# Fitting a helical minibinder to BamE

The site on BamE poses a mixed chemical problem: nonpolar side chains that need covering lie among charged groups that need water or polar partners. The target is the outer membrane protein assembly factor BamE from Pseudomonadota, and the binder is a 66-residue minibinder that meets it with helices 2 and 3.

Target: MSIARHWKKAATAAALALLGALAACDNQAIKELEEGVSTEADVVQRFGQPERVWPEPDGSKTYEYNRQPEGTQNYMITIGTDGRMSALRQVLNPHNFARVQPGMTMEQVRQMLGKPARQVPYKLKNEIDWSWRFLDTAANEKKMFFVTFSPDYRVIRTEIGRDLDGPDMRGGG

Starting binder: SMSDAEFRRRGREYVAGMSDAELERLLERLMDAVFTAPPQRLERYLQMFDVAMDELTDVKAEKAAA

A model of the two together, with the target as the first chain:
Amino acid sequence: MSIARHWKKAATAAALALLGALAACDNQAIKELEEGVSTEADVVQRFGQPERVWPEPDGSKTYEYNRQPEGTQNYMITIGTDGRMSALRQVLNPHNFARVQPGMTMEQVRQMLGKPARQVPYKLKNEIDWSWRFLDTAANEKKMFFVTFSPDYRVIRTEIGRDLDGPDMRGGG
Amino acid sequence: SMSDAEFRRRGREYVAGMSDAELERLLERLMDAVFTAPPQRLERYLQMFDVAMDELTDVKAEKAAA
């Protein structure tokens, strides 16, 4: 047994501790933010700058916070026209996945689920796959949600599959 | 060699201002490039595909909001 082996184990343990601390930061931020009370500034202080801002038809705006590809969450936080948080949603869940329907556009799916963990072309099938990692809380198990797009960038099918090894982990194997 | 972050930044600069039609043509070429890529270039082609796909999504989202 070499010192290098102990060093690699220590570095791995430190990386896992840091990932746990980041998840705890999101959980603490969610506890501290209150709908109808917390301001846009409070949201930015706790969650940081959003990756994308989505204007809403009613004049509100929704901030996209992605924890892909390493995590199992993406968050959508809506700031009402009064400058206060009106919603905080963890969007990667089976209820939202069921709302993804054939014919939807890429931007509609992005607005529902946030940025995917991977976007992969399949030339022979002439298809594009998006995938998100999520925690199936009913099964207490990490899984993948897949959306397959046509060459016209429209949803043709969706699938839930097993986690760990990329886009080929679809369905019942 | 160029870092992943620098490559993606240059890729975003390259696609900036492209129309949806231009991006769709670029994505078609990148699908071909990914399919035929030698192992040492595959990751860079996938990164560029990712960047172009994000830009196309943004362009289409802006049009839909108009």
């Amino acid at each position: 047994m070499s010192i290098a082996r102990h060093w690699k184990k220590a570095a791995t343990a430190a990386a896992l501790a840091l990932l746990g601390a980041l998840a705890a930061c999101d959980n603490q931020a969610i506890k501290e933010l209150e709908e109808g009370v917390s301001t846009e500034a409070d949201v930015v202080q706790r969650f940081g700058q959003p990756e994308r801002v989505w204007p809403e038809p009613d004049g509100s705006k929704t901030y996209e916070y992605n924890r892909q590809p390493e995590g199992t969450q993406n968050y959508m936080i809506t700031i009402g026209t009064d400058g206060r948080m009106s919603a905080l949603r963890q969007v990667l869940n089976p209820h939202n996945f069921a709302r993804v329907q054939p014919g939807m556009t890429m931007e509609q799916v992005r607005q529902m689920l946030g940025k995917p963990a991977r976007q992969v072309p399949y030339k022979l099938k002439n298809e594009i796959d998006w995938s998100w990692r999520f925690l199936d809380t009913a099964a207490n198990e990490k899984k993948m949600f897949f959306v397959t797009f046509s060459p016209d960038y429209r949803v043709i099918r969706t699938e839930i599959g097993r986690d760990l090894d990329g886009p080929d982990m679809r369905g019942g194997g | 060699s160029m870092s992943d972050a620098e490559f993606r930044r240059r890729g975003r600069e390259y696609v900036a201002g492209m129309s949806d039609a231009e991006l769709e043509r670029l994505l078609e070429r990148l699908m071909d490039a990914v399919f035929t890529a030698p192992p040492q270039r595959l990751e860079r082609y996938l990164q560029m595909f990712d960047v172009a796909m994000d830009e196309l999504t943004d362009v289409k989202a802006e049009k839909a909001a108009a």

All structures and outcomes here come from computation, and none from experiment. Each mutation alters the binder, and each mutant is compared with the template, the best design so far.

## The binder's outer positions

Does p.Arg41Asp make this a weaker binder of the target?

Prediction: Yes, much weaker. Binder Arg41, in helix 3, has no stable partner on the target, yet reversing its charge leaves no reliable binding pose. The contacts do not explain why.

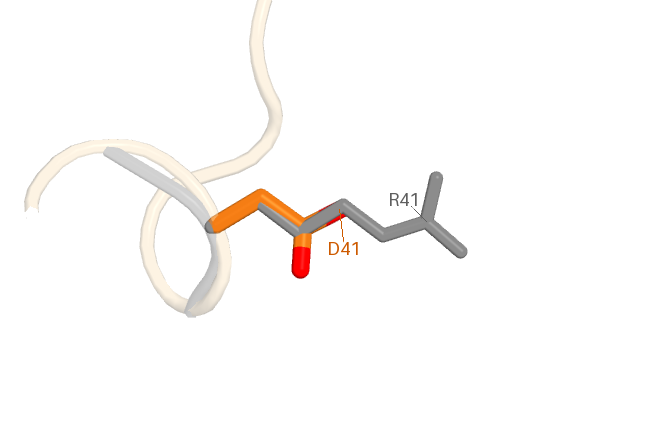
The p.Arg41Asp site on the template's pose, with the old side chain gray, the new one orange, and no target residue (blue in close-ups) near enough to draw. Only one of the repeated predictions is pictured each time, with dashes for its possible hydrogen bonds; the description keeps to bonds found in a majority of the models.

Assume p.Glu28Asp is introduced. Does binding drop?

Prediction: Yes, sharply. Binder Glu28, in helix 2, makes no lasting target contact, but the mutant cannot be placed with confidence. Aspartate keeps the charge while suiting helices less well, which may matter.

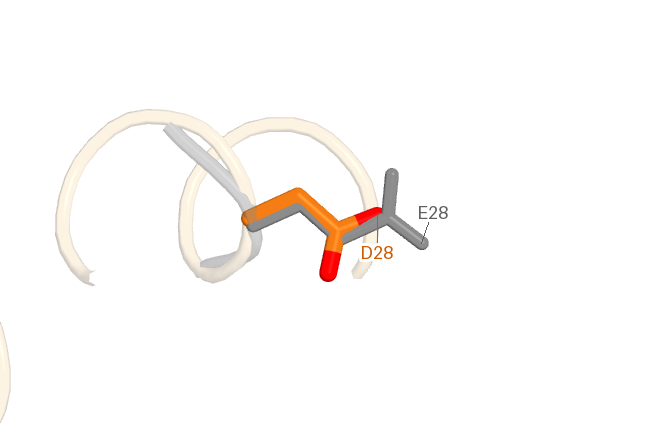
The p.Glu28Asp site on the template's pose, with no target residue nearby.

Were the binder to carry p.Glu24Arg and p.Gln40Glu, how would it fare?

Prediction: Likely far worse than the template. Binder Glu24 lies against target Tyr153, while Gln40 has no regular partner. The mutant's placement is uncertain, and neither change can be singled out.

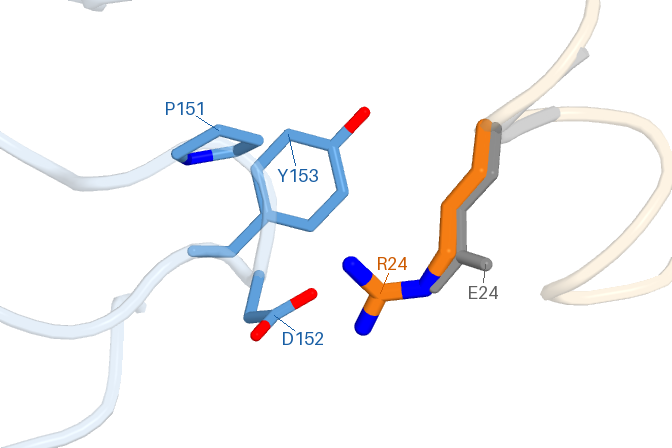
Mutation p.Glu24Arg on the template's pose, beside target Pro151, Asp152 and Tyr153.

Would you expect p.Gln40Glu with p.Lys60Arg to help the binder engage?

Prediction: No, the pair should hinder it severely, leaving no dependable pose. Binder Lys60 rests on target Met106. Both mutants containing Glu40 fare badly, but it is never tested alone.

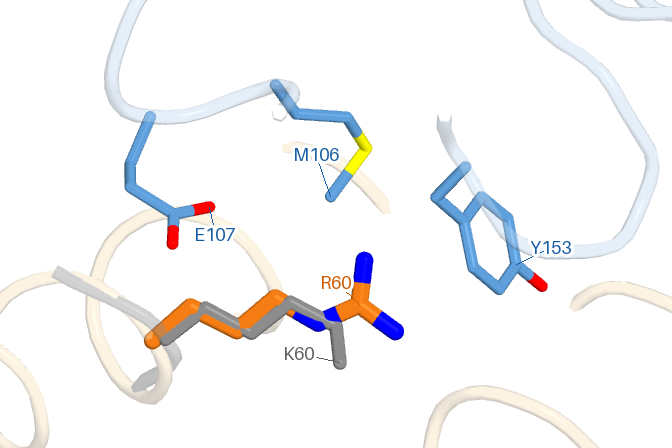
Mutation p.Lys60Arg on the template's pose, near target Met106, Glu107 and Tyr153.

Does p.Arg8Glu weaken the binder?

Prediction: Yes, greatly, and no convincing complex emerges. Binder Arg8 sits in helix 1 without a steady hold on the target, so any effect is presumably indirect.

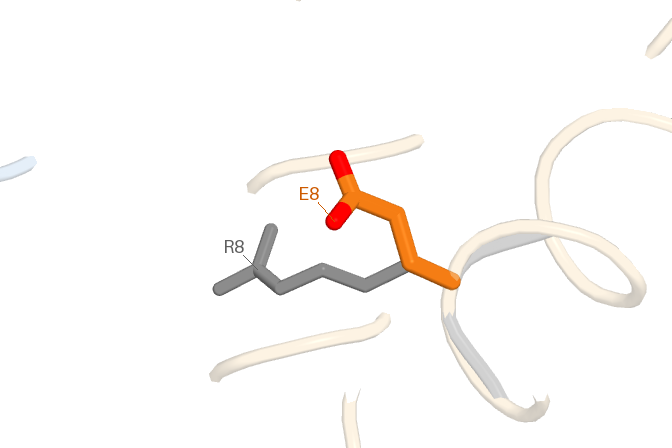
The p.Arg8Glu site on the template's pose, with no target residue in range.

## The contact faces of helices 2 and 3

Assume p.Met31Leu is introduced. Does binding fall?

Prediction: Yes, steeply. Binder Met31 lies across target Pro121 and Lys123, whereas the mutant finds no clear pose. Leucine is also nonpolar, but its shorter, branched shape may fit less readily.

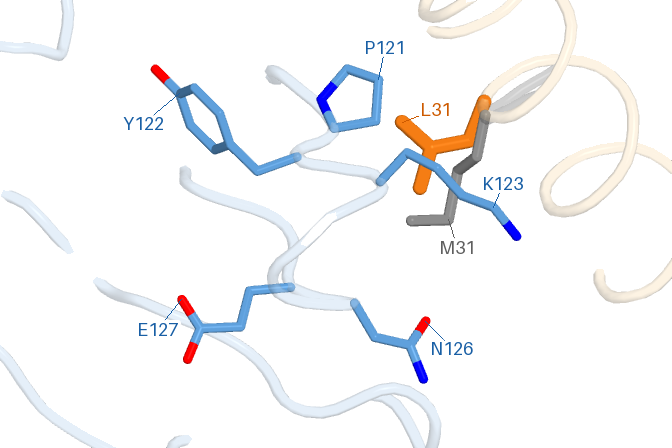
Mutation p.Met31Leu on the template's pose, with target Pro121, Tyr122, Lys123, Asn126 and Glu127.

With p.Phe49Leu and p.Lys60Glu, how would the binder compare?

Prediction: Likely far worse, with no reliable placement. The pair removes a ring covering target Gln119, Pro121 and Ile128, and reverses a charge beside target Met106. Either could contribute.

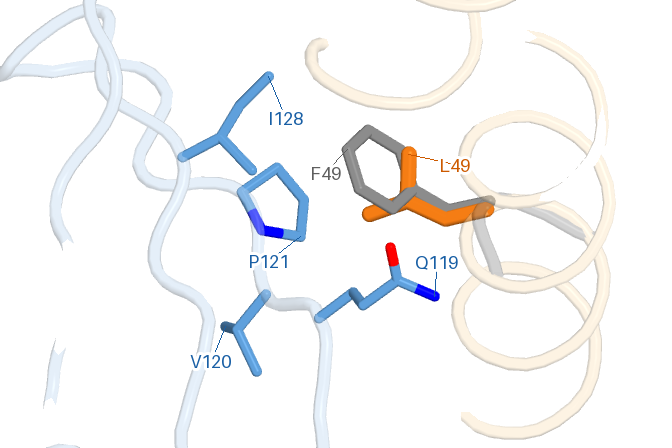
Mutation p.Phe49Leu on the template's pose, with target Gln119, Val120, Pro121 and Ile128.

Would p.Asp54Glu with p.Leu56Val help engagement?

Prediction: No, they should hinder it greatly. Binder Asp54 forms a salt bridge with target Lys115 and a hydrogen bond with Gln119, while binder Leu56 covers target Met106 and Tyr153. A longer acid and a shorter hydrophobe could each disturb this fit, and the mutant's pose is unresolved.

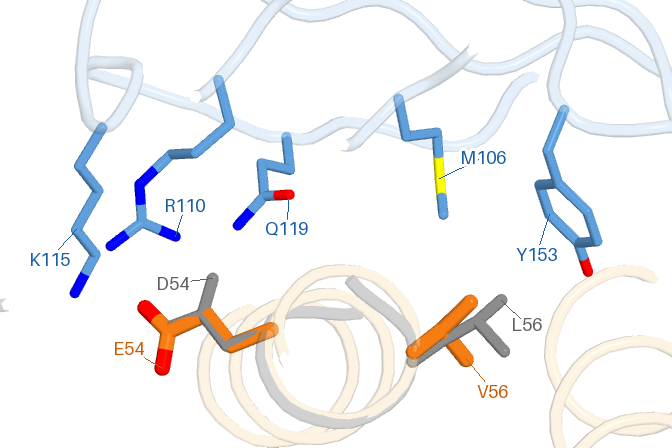
Mutations p.Leu56Val and p.Asp54Glu on the template's pose, with target Met106, Arg110, Lys115, Gln119 and Tyr153.

Do p.Val34Ser and p.Ala64Ile make a weaker binder?

Prediction: Yes, far weaker, with no trustworthy pose. Binder Val34 sits against target Pro121, and binder Ala64 only grazes target Glu107. Lost nonpolar cover or added bulk could be responsible.

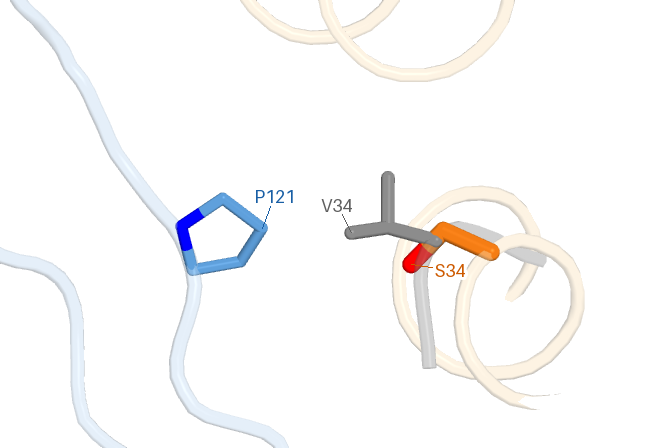
Mutation p.Val34Ser on the template's pose, beside target Pro121.

## The rim of the interface

Assume p.Lys63Glu is introduced. Does binding drop?

Prediction: No, it rises, and this mutant becomes the template. Neither residue at this helix 3 position holds a steady target contact, although binder Thr57 now also reaches target Met106. The acid might complement the site's basic residues from a distance, but no direct contact explains the gain.

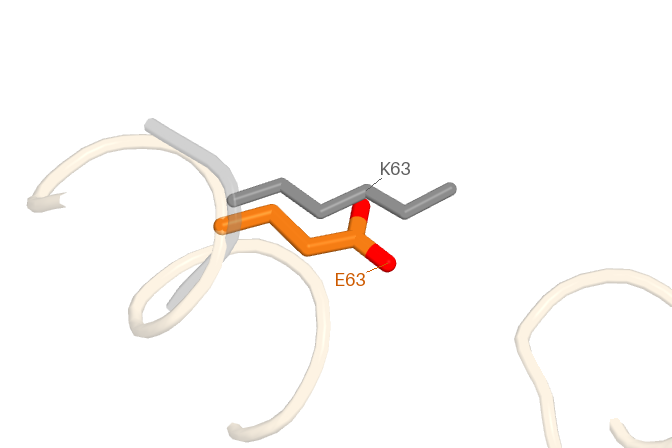
The p.Lys63Glu site, with no target residue close enough to show.

Were the binder to carry p.Phe35Ala and p.Lys60Arg, how would it fare?

Prediction: Likely better, and both mutations join the template. Binder Ala35 still meets target Lys123 but gives up the phenylalanine's contact with Leu124. Binder Arg60 trades packing against target Met106 for glancing contact with Met106, Glu107, Asp152 and Tyr153. Binder Asp50 gains a salt bridge to target Lys115, while binder Met31 leaves target Lys123.

The credit cannot be divided, but Arg60, seen earlier with Glu40, is evidently acceptable in this setting.

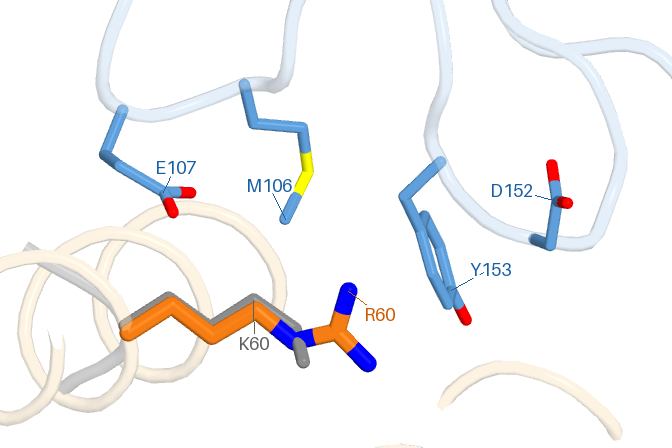
Mutation p.Lys60Arg, with target Met106, Glu107, Asp152 and Tyr153.

## Target Tyr153 and the basic patch

Would you expect p.Leu27Asn with p.Asp54Asn to help?

Prediction: No, engagement should suffer badly. In the template, binder Leu27 leans on target Tyr153, and binder Asp54 links to target Arg110, Lys115 and Gln119. The pose shifts, and neither asparagine keeps a stable contact. Binder Glu24 and Asp50 also lose target Tyr153 and Lys115, respectively.

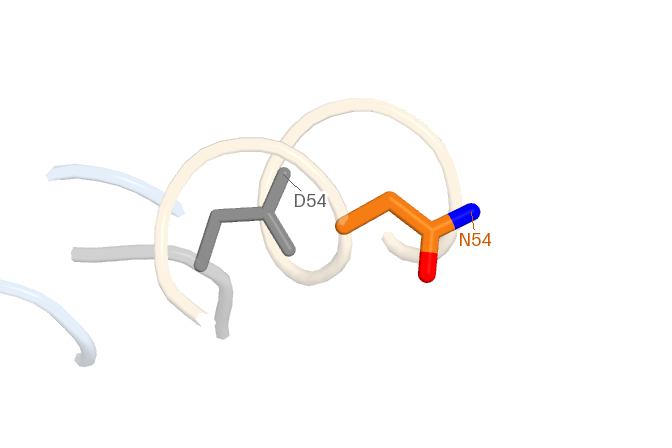
The p.Asp54Asn site, with the template laid onto the new pose and no target residue nearby.

Do p.Leu27Ile and p.Asp54Asn weaken the binder?

Prediction: No, binding is about unchanged, and the template stays. Binder Ile27 just brushes target Tyr153. Binder Asn54 keeps the hydrogen bond to target Gln119, though the salt bridges from binder positions 50 and 54 disappear. Binder Met31 and Phe49 pick up target Lys123 and Val120, respectively.

This mutant differs from the previous one only at position 27, suggesting that nonpolar character matters there, at least alongside Asn54.

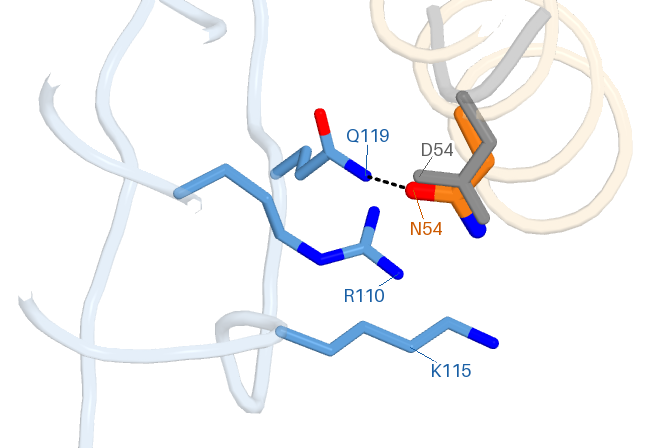
Mutation p.Asp54Asn, with target Arg110, Lys115 and Gln119.

Assume p.Leu56Ile and p.Ala65Lys are introduced. Does binding fall?

Prediction: No, it stays roughly level, so neither is kept. Binder Ile56 loses target Tyr153 and only skims Met106, while binder Lys65 settles against target Pro55, which alanine scarcely reaches. Binder Glu43 gains a salt bridge to target Arg118, and binder Leu46 meets target Val120. Gains and losses may cancel.

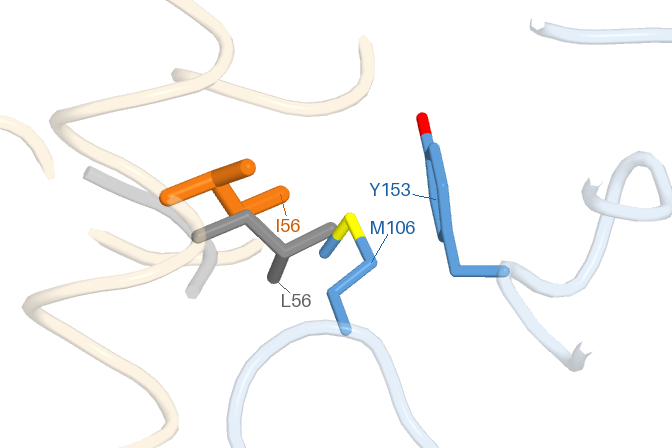
Mutation p.Leu56Ile, with target Met106 and Tyr153.

How would a binder carrying p.Asp50Tyr and p.Thr57Met fare?

Prediction: Likely worse than the template. Binder Tyr50 spreads over target Lys115, Pro116, Arg118 and Gln119 and hydrogen-bonds to the Pro116 backbone, but gives up the aspartate's bonds to Lys115 and Gln119. Binder Met57 keeps target Met106, Glu107 and Arg110 and adds Trp130.

Meanwhile, binder Met53 loses target Ile128 and Trp130, and binder Leu27 loses target Tyr153. The added bulk may displace more useful packing.

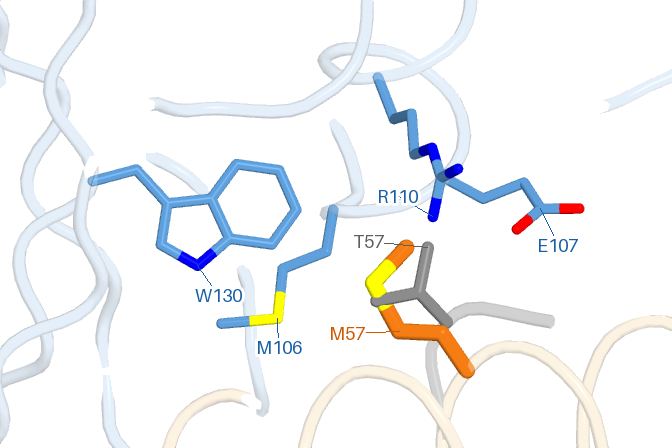
Mutation p.Thr57Met, with target Met106, Glu107, Arg110 and Trp130.

## Helix 3 along the target's strands

Would p.Phe49Leu alone help the binder engage?

Prediction: No, it should hinder engagement greatly. Binder Leu49 keeps target Pro121 but loses Gln119 and Ile128, and binder Thr57 slips off target Met106. Leucine seems unable to match the ring's reach.

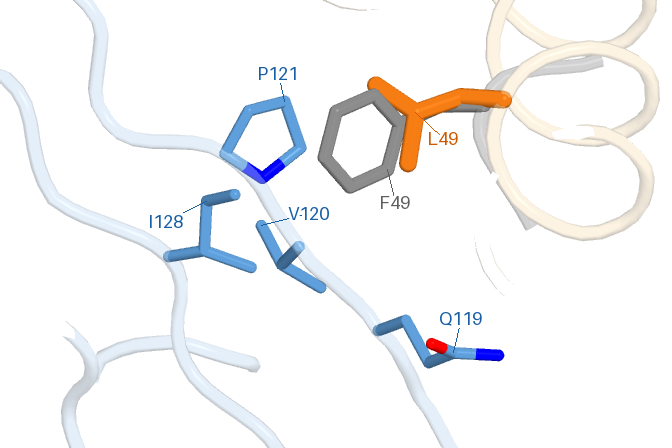
Mutation p.Phe49Leu, with target Gln119, Val120, Pro121 and Ile128.

Does p.Met53Lys make this a weaker binder?

Prediction: Yes, much weaker, with no credible pose. Binder Met53 nestles among target Met106, Gln119, Ile128, Trp130 and Tyr153. Lysine is similarly flexible, but burying its charge in this largely nonpolar pocket is probably costly.

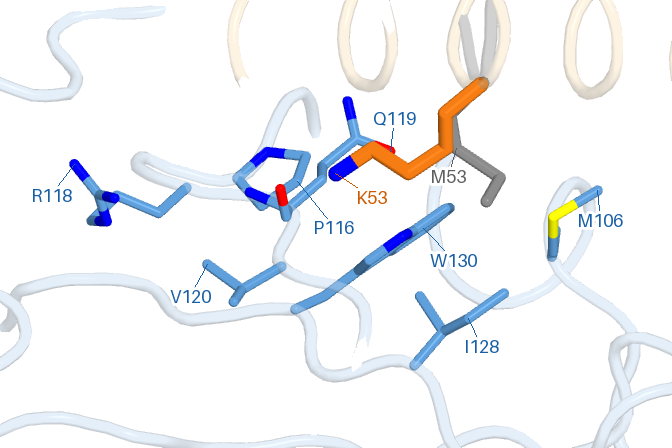
Mutation p.Met53Lys on the template's pose, with target Met106, Pro116, Arg118, Gln119, Val120, Ile128 and Trp130.

Assume p.Leu27Met and p.Ala61Tyr are introduced. Does binding drop?

Prediction: Yes, it drops. Binder Met27 makes only faint contact with target Ile128 and Tyr153. Binder Tyr61 keeps the alanine's contacts with target Trp54 and Glu107, and adds packing and a backbone hydrogen bond at Pro55. Ile27 also loosens the hold on Tyr153 without an overall loss, so that loosening may not explain this result.

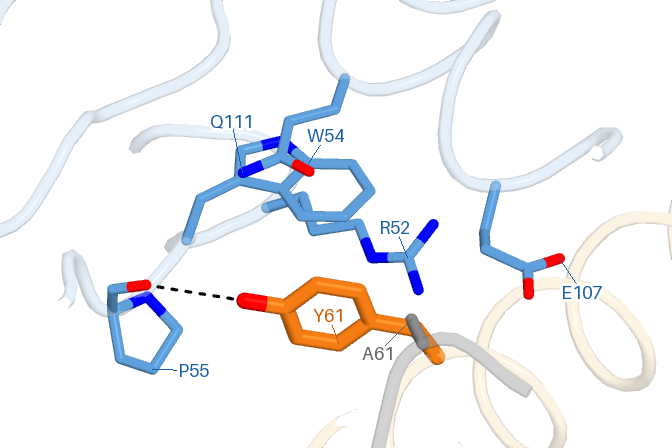
Mutation p.Ala61Tyr, with target Arg52, Trp54, Pro55, Glu107 and Gln111.

Were the binder to carry p.Phe49Asn, how would it fare?

Prediction: Likely on par with the template, which is retained. Binder Asn49 loses target Ile128 but keeps Pro121 and hydrogen-bonds to the Gln119 backbone. Binder Met31 gains packing with target Tyr122 and Lys123, and binder Asp32 with Lys123. Phenylalanine and asparagine both engage Gln119, whereas leucine does not, which may explain the pattern.

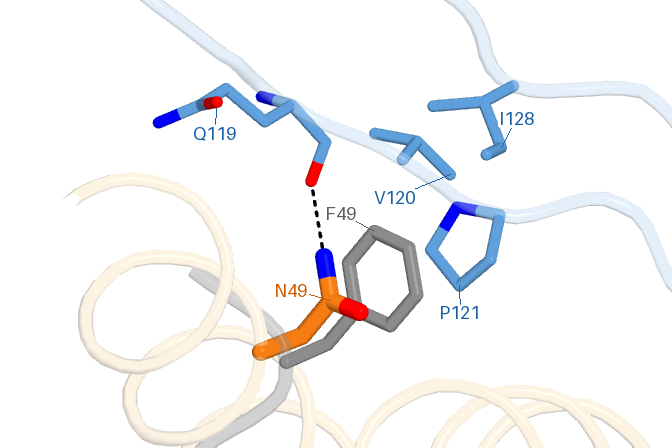
Mutation p.Phe49Asn, with target Gln119, Val120, Pro121 and Ile128.

## What BamE wants from a binder

The best design carries p.Phe35Ala, p.Lys60Arg and p.Lys63Glu. It is predicted to bind far better than the starting design, with a confidently modelled interface.

Final binder: SMSDAEFRRRGREYVAGMSDAELERLLERLMDAVATAPPQRLERYLQMFDVAMDELTDVRAEEAAA

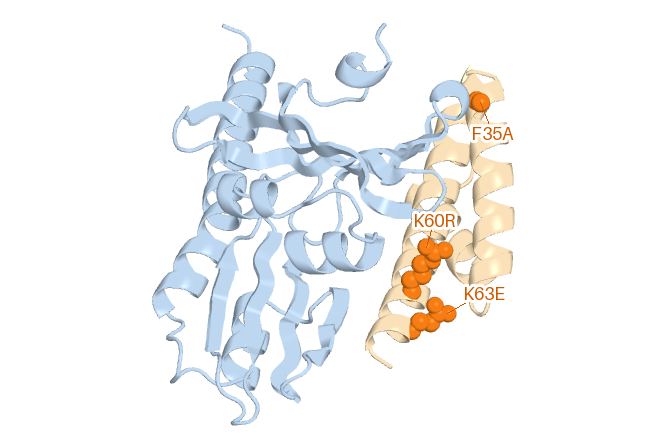
The final complex, with the target pale blue, the binder pale orange and the mutated side chains as orange spheres.

At the centre, the predictions favor a flexible, nonpolar Met53 in the pocket around target Ile128 and Trp130. Binder position 49 should engage target Gln119 and Pro121, through either phenylalanine's ring or asparagine's amide. The favored design also covers target Pro121 with Met31 and Val34, and target Tyr153 with Leu27 and Leu56.

Around this core, it pairs binder acids with target bases: Asp32 with Lys123, Asp50 with Lys115, Asp54 with Arg110 and Lys115, and Asp58 with Arg52. Not every bridge appears essential, since neutral Asn54 is tolerated alongside Ile27. At the rim, the predictions favor Glu63, and Ala35 together with Arg60.

They disfavor lysine at binder position 53, leucine at 31 or 49, and asparagine at 27 alongside Asn54. The paired mutations that add bulk at 50, 57 and 61 also lose ground despite new contacts. Positions away from the interface deserve care too, since p.Arg8Glu, p.Glu28Asp and p.Arg41Asp each bring a large predicted loss in the starting design.